# Fitting a helical minibinder to a 2Fe-2S ferredoxin-type domain

This site posed a problem of mixed chemistry. A binder had to cover a hydrophobic patch while accommodating the basic, polar and acidic side chains on the loops around it. The target was a 2Fe-2S ferredoxin-type domain-containing protein from Actinomycetes, and the binder was a 79-residue helical miniprotein. All structures and binding outcomes here were computed, and none has been tested experimentally.

Target sequence: MQQPGGDNVTVTVQPKGIVLDVARGQSVYEAAVEQSVRWPTTCEGMGTCHMCFMSVIEGAEHLNSVEPFEAEGLEAVLDPVNEGTLRLACQARPVGDLVVVKRGVRKTA

Starting binder: SPEEEEIREELIDAKMMLEEALEYGVPPEDVLRAIEDMAEAERTKEVVRELRRIKNRSHGSDRETIEEMKRFVERVLNN

Predicted complex (target, then binder):
């Protein structure tokens, strides 16, 4: 059982090495927005997140299950990488640390 | 200068996003909107306007369109 009260997990975004603190129940995308990190997509949460995807290279077992809505969105994206698990950042809610790959993620001032 | 450094970083990010779009089959409009949202520097915004012109005049496939956009960004980076 997760305990309320501040058990954030760490998501490291490669290749730039940007670190996000993600609260339990928070998606990776929501954490990025909250921490002034621009994720390269302006996904409105409608399931057409063509740019929202990320490759999870460590810690995929810490993620919530892929629900049918997310699975549909992932079908629109080719997966040319043989390693890592492809997830939508707006749907991925970690309960343990992750390392993910996404190009163009950027800290803003 | 700090402005030139920011412009270069934004253009490198734009190039990387276009490369990722080719790998994952992202449509040109979607990657262009993401680049547009990221662009802070005025010179980068000018590049975005050219990328939209490229997209709008393209008669090729999505892949060909993104490759043309990428070549344009590369040309700007090399100058």

In the starting model, the binder's first helix ran from target Lys16 and Arg106, past Lys102 and Arg103, to the hydrophobic patch around Phe53. Its second helix lay against target His50 and Met51. Each variant was made from the running best, initially this design, and compared with it.

## Tyrosine 24 to aspartate, aspartate 30 to phenylalanine

Per the model, these substitutions probably lowered affinity sharply. Binder Tyr24, in the first helix, had rested against target Phe53, Val77, Pro80 and Leu86, while Asp30, in the second, had hydrogen-bonded to target His50. The variant could not be placed reliably on the target. A charge facing a hydrophobic patch and the loss of a hydrogen-bond acceptor were both plausible causes.

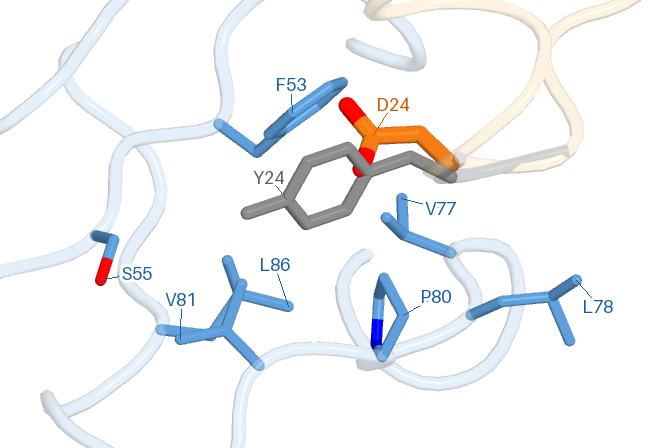
Tyrosine 24 to aspartate, overlaid on the earlier pose near target Phe53, Val77, Pro80 and Leu86, with the old side chain gray, the new one orange and target residues blue. Only one of the repeated predictions is pictured each time, with dashes for its possible hydrogen bonds; the text follows the consensus of the predictions, so the two can differ.

## Aspartate 30 to threonine, glutamate 40 to lysine

This pair presumably made the binder far inferior to the running best, and no dependable pose emerged. Threonine removed the carboxylate that had engaged target His50. Lysine reversed the charge of a binder loop residue that had formed a salt bridge with target Arg38, perhaps turning attraction into repulsion.

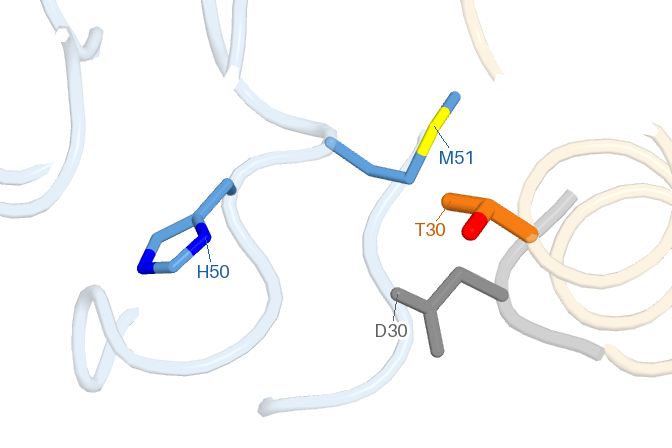
Aspartate 30 to threonine, beside target His50 and Met51.

## Glutamate 10 to lysine, tyrosine 24 to threonine, aspartate 30 to glutamate

The predicted verdict on this variant was an impaired binder. Thr24 still met target Phe53 and Val77 and made backbone hydrogen bonds to Leu78 and Asp79, but missed Pro80 and Leu86. Binder Glu30 kept the hydrogen bond to target His50. The pose shifted, bringing the first helix toward target Arg38, which Lys10 grazed, and breaking the salt bridge from binder Asp13 to target Lys16. Reduced coverage of the hydrophobic patch may have contributed.

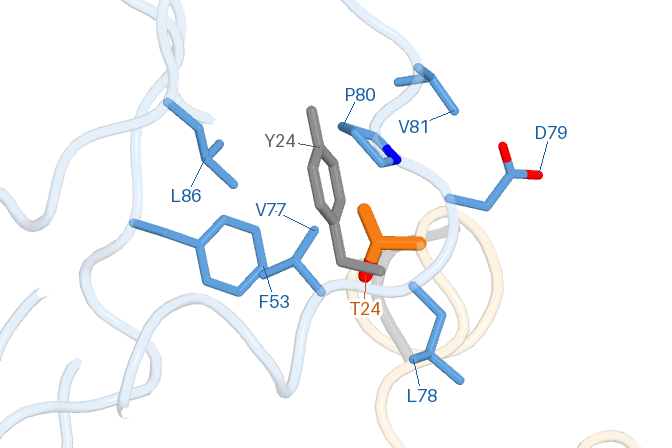
Tyrosine 24 to threonine, with target Phe53, Val77, Pro80 and Leu86.

## Glutamate 6 to arginine

Compared with the running best, this substitution produced equivalent predicted binding. Neither side chain, early in the first helix, held a lasting contact with the target, which probably explained why a charge reversal was tolerated. The starting design remained the running best.

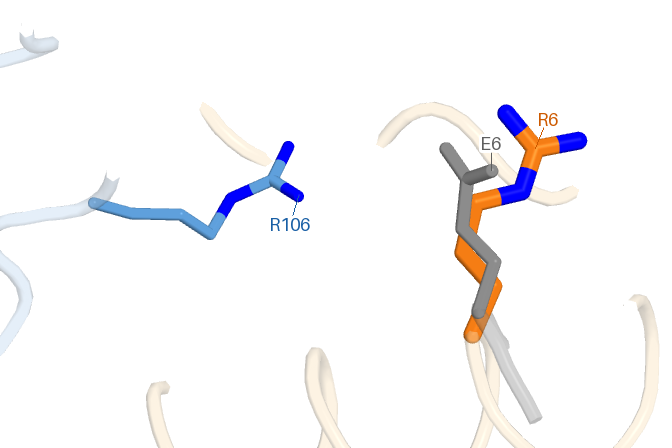
Glutamate 6 to arginine, with target Arg106.

## Proline 27 to alanine, aspartate 30 to proline, methionine 38 to isoleucine

The complex with this variant was likely much looser, and its geometry was uncertain. Binder Pro27, in a loop, had only brushed target His50, and Met38, in the second helix, had brushed target Arg38 and Arg106. Proline at position 30 removed the side-chain hydrogen bond to His50 and could have disturbed the helix, although its effect was not isolated.

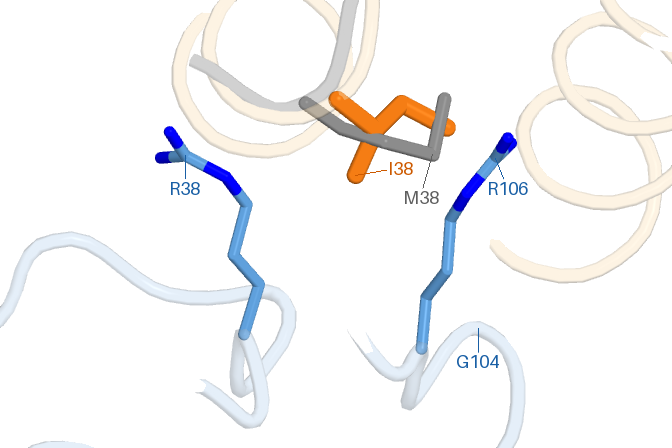
Methionine 38 to isoleucine, overlaid on the earlier pose near target Arg38, Gly104 and Arg106.

## Glutamate 10 to lysine, tyrosine 24 to isoleucine, aspartate 30 to glutamate

The model suggested a large drop in affinity and gave no trustworthy pose. This variant differed from the earlier one carrying Lys10 and Glu30 only in having isoleucine instead of threonine at position 24, yet it fell further. Hydrophobicity alone therefore seemed insufficient to reproduce tyrosine's fit against target Phe53 and its neighbors.

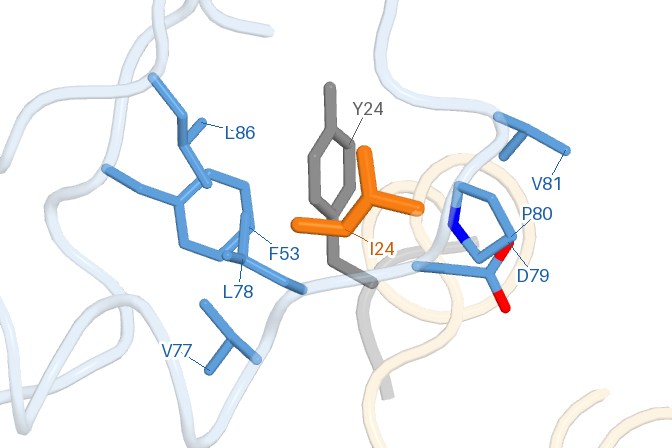
Tyrosine 24 to isoleucine, with target Phe53, Val77, Pro80 and Leu86.

## Glutamate 6 to arginine, methionine 16 to glutamate, glycine 60 to lysine

Together, these substitutions presumably made the binder superior to the running best, and all were carried forward. Glu16, in the first helix, lay against target Arg103 as methionine had, but offered a complementary charge. Binder Tyr24 also gained a hydrogen bond to target Asn82. Arg6 and the loop residue Lys60 made no sustained contact. Since Arg6 alone had been neutral, Glu16 was a plausible contributor, but it was never separated from Lys60.

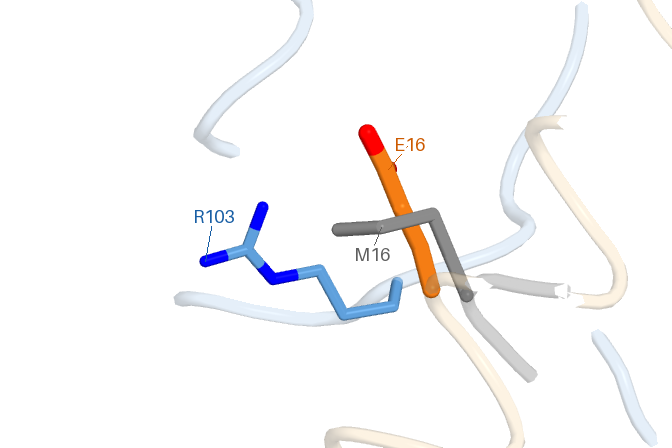
Methionine 16 to glutamate, beside target Arg103.

## Glutamate 20 to leucine, methionine 38 to phenylalanine

The computed verdict was a severely impaired binder with no well-defined placement. Binder Glu20, in the first helix, had lain against target Phe53, formed a salt bridge with Lys102 and hydrogen-bonded to the Arg103 backbone. Leucine could supply neither polar interaction. Phenylalanine also added bulk near target Arg38 and Arg106, so the loss could not be assigned to position 20 alone.

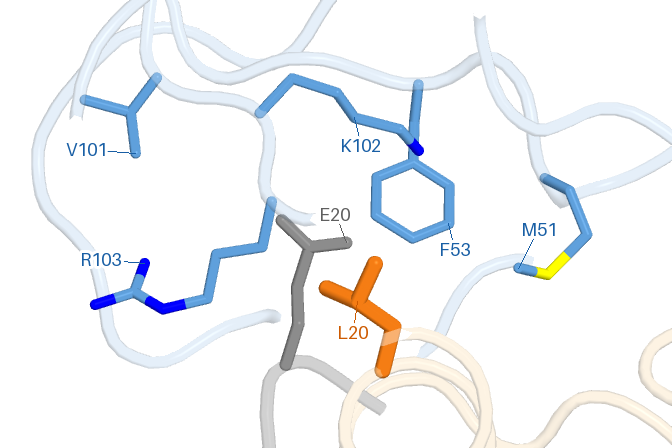
Glutamate 20 to leucine, with target Phe53, Lys102 and Arg103.

## Glutamate 20 to aspartate

This substitution produced looser predicted binding than the running best. Asp20 formed salt bridges with target Lys102 and Arg103 and kept the backbone hydrogen bond, but no longer reached Phe53. Binder Asp13 and Met17 lost touch with target Gly104, and Tyr24 with Val77, despite new contacts to target Arg38 and Arg106. With charge preserved, the result suggested that glutamate's extra methylene mattered for seating the helix.

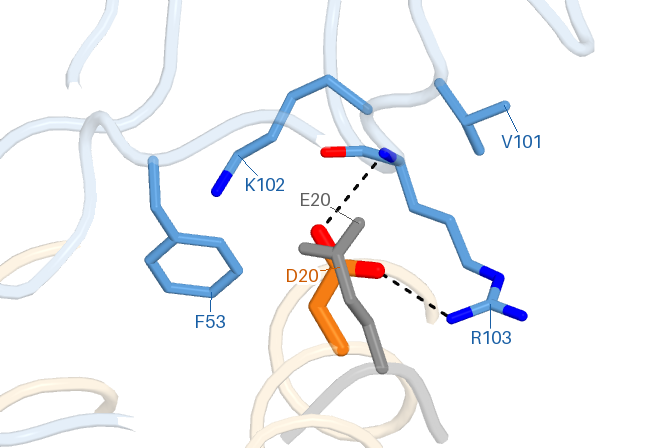
Glutamate 20 to aspartate, with target Phe53, Lys102 and Arg103.

## Tyrosine 24 to tryptophan, alanine 34 to isoleucine, glutamate 40 to alanine

This variant likely formed a much looser complex than the running best. Trp24 touched target Phe53, Ser55 and Leu86 but gave up Val77 and the hydrogen bonds to Leu78 and Asn82. Ile34, in the second helix, added target Pro40, Thr41 and Thr42 to alanine's contact with Met51, while binder Ala40 lost the salt bridge to target Arg38. The added bulk apparently did not compensate, and may itself have unseated the helices.

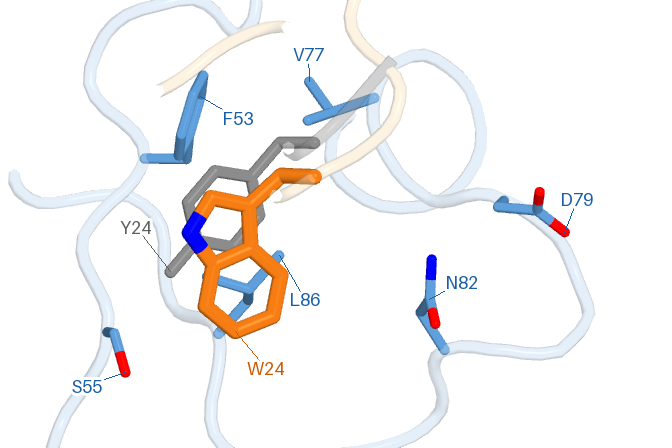
Tyrosine 24 to tryptophan, with target Phe53, Ser55, Val77, Asn82 and Leu86.

## Arginine 43 to lysine

Per the model, this substitution probably left affinity unchanged. It conserved the charge at a third-helix position that did not engage the target. Binder Arg33 lost contact with target Thr42 at no evident cost, and the running best stood.

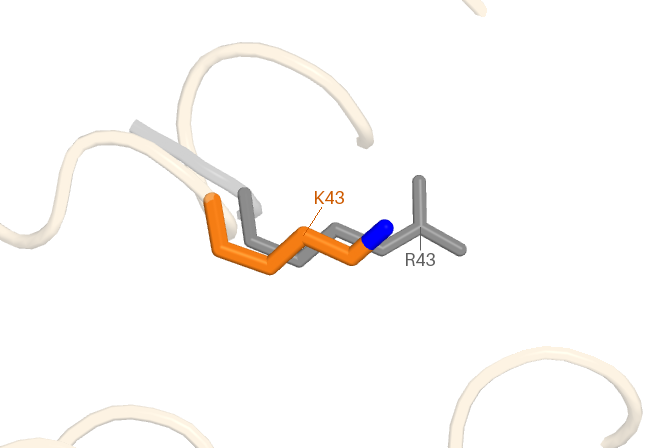
Arginine 43 to lysine, with no target residue close enough to draw.

## Methionine 38 to glutamate

This substitution presumably left the binder on par with the running best, and it was not kept. Where methionine had made only glancing contact, Glu38 pressed against target Arg38 and formed a salt bridge and a backbone hydrogen bond with Arg106. Binder Tyr24, however, lost target Val77 and Asn82. Those losses, or the cost of desolvating the new charge, may have offset the gain.

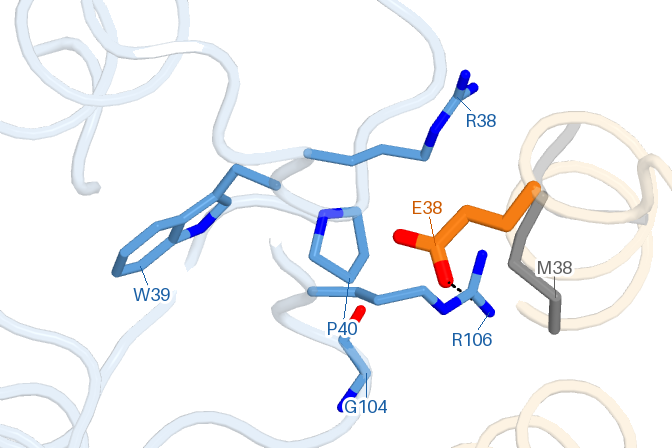
Methionine 38 to glutamate, with target Arg38, Pro40 and Arg106.

## Lysine 15 to arginine, lysine 55 to tyrosine

The predicted verdict was an improved binder, and both substitutions were carried forward. Neither position, in the first and third helices respectively, engaged the target before or after. Binder Tyr24 even lost its hydrogen bond to target Asn82, and Ala34 drew back from target Met51. The contacts did not explain the gain.

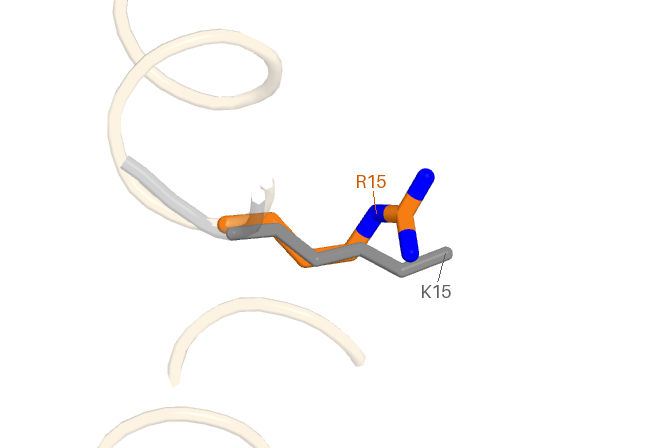
Lysine 15 to arginine, with no target residue close enough to draw.

## Aspartate 37 to arginine

This substitution produced tighter predicted binding and became the running best. Asp37, in the second helix, had scarcely reached target Thr41. Arg37 lay along target Thr42, formed a salt bridge with Glu44 and hydrogen-bonded to the Thr41 backbone, while its own backbone bonded to target Arg38. Binder Glu9 also gained a salt bridge with target Lys16. Arginine's length and positive charge appeared to suit this acidic spot on an otherwise largely basic rim.

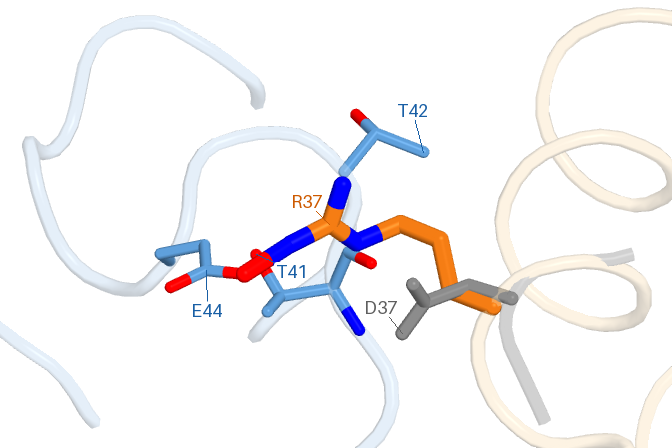
Aspartate 37 to arginine, with target Thr41, Thr42 and Glu44.

## Tyrosine 24 to methionine, alanine 34 to glutamate

The complex bearing these substitutions was likely far looser. Met24 retained target Phe53 and Pro80 but missed Val77 and Leu86. Glu34 put a charge against hydrophobic target Met51, which alanine had only skimmed. Thinner coverage of the patch and a poorly solvated carboxylate could each have been responsible.

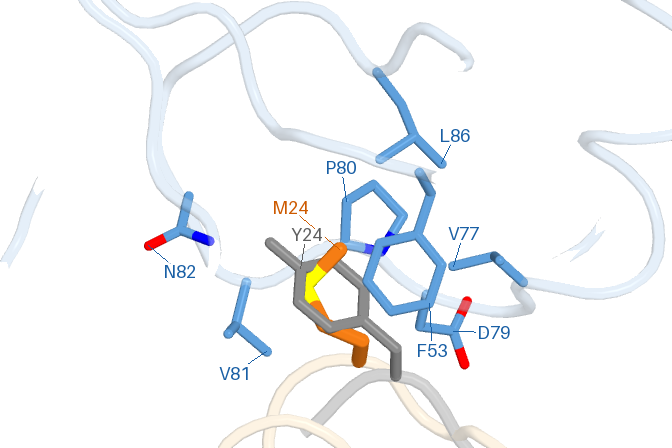
Tyrosine 24 to methionine, with target Phe53, Val77, Pro80 and Leu86.

## Glutamate 9 to leucine, glycine 25 to serine

The model indicated that this pair probably did not alter affinity, and it was not adopted. Leu9, in the first helix, gave up glutamate's salt bridge with target Lys16 and its contact with Arg106. Ser25, in the loop after that helix, newly touched target Leu78. Either both effects were small or they canceled.

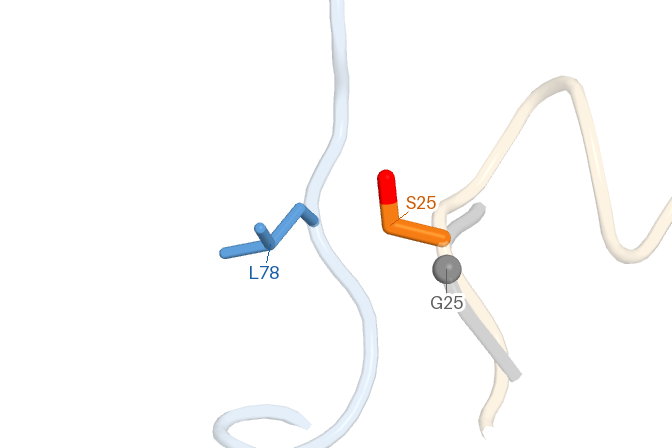
Glycine 25 to serine, beside target Leu78.

## Glutamate 19 to lysine, arginine 33 to glutamate

These charge reversals presumably made the binder far inferior to the running best. Position 19, in the first helix, stayed clear of the target, and Glu33, in the second, touched target Thr42 as arginine had. Elsewhere, binder Glu9 lost target Lys16 and Arg106, and Met38 lost target Arg38. The local contacts did not account for so large a fall, though repulsion between Glu33 and target Glu44 was one possibility.

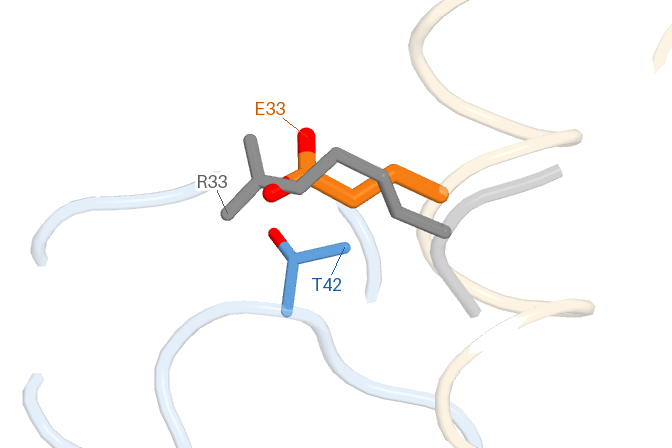
Arginine 33 to glutamate, beside target Thr42.

## What the predictions favored

The best design combined glutamate 6 to arginine, lysine 15 to arginine, methionine 16 to glutamate, aspartate 37 to arginine, lysine 55 to tyrosine and glycine 60 to lysine. It was predicted to bind far better than the start, with a confidently modeled interface.

Final binder: SPEEERIREELIDAREMLEEALEYGVPPEDVLRAIERMAEAERTKEVVRELRRIYNRSHKSDRETIEEMKRFVERVLNN

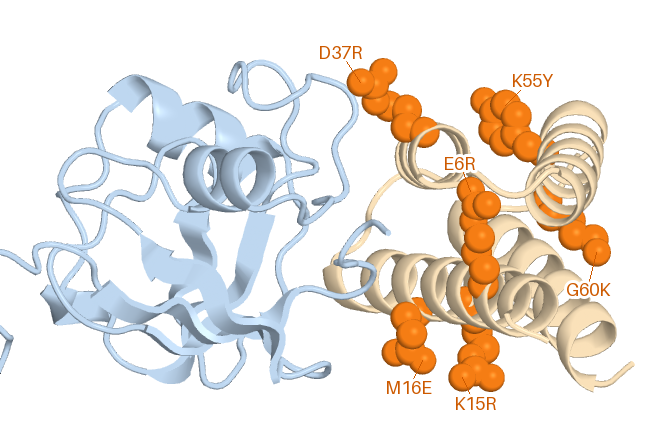
The final complex, with the target pale blue, the binder pale orange and the side chains that differ from the start shown as orange spheres.

The predictions favored a hydrophobic core in which binder Tyr24 covered target Phe53, Val77, Pro80 and Leu86, flanked by Val26 on target Met51 and Phe53, with Met17 on target Pro40. Every variant that replaced Tyr24 fared worse, although each carried other substitutions.

Along the basic rim, the models favored carboxylates: binder Glu20 for target Lys102, Glu16 for Arg103, Asp13 for Lys16 and Arg106, and Glu40 for Arg38. Position 20 needed glutamate's length as well as its charge. Near target Glu44 the preference reversed, and Arg37 gave the only predicted gain traceable to a single substitution.

The results argued against shortening Glu20 and, less directly, against enlarging Ala34, removing the charge of Glu40 or making position 33 acidic. Asp30 also looked safer retained, although its bond to target His50 was absent from the final model. An added salt bridge did not by itself improve predicted binding, as Asp20 and Glu38 showed, so new charge pairs looked most promising where they left the hydrophobic contacts intact.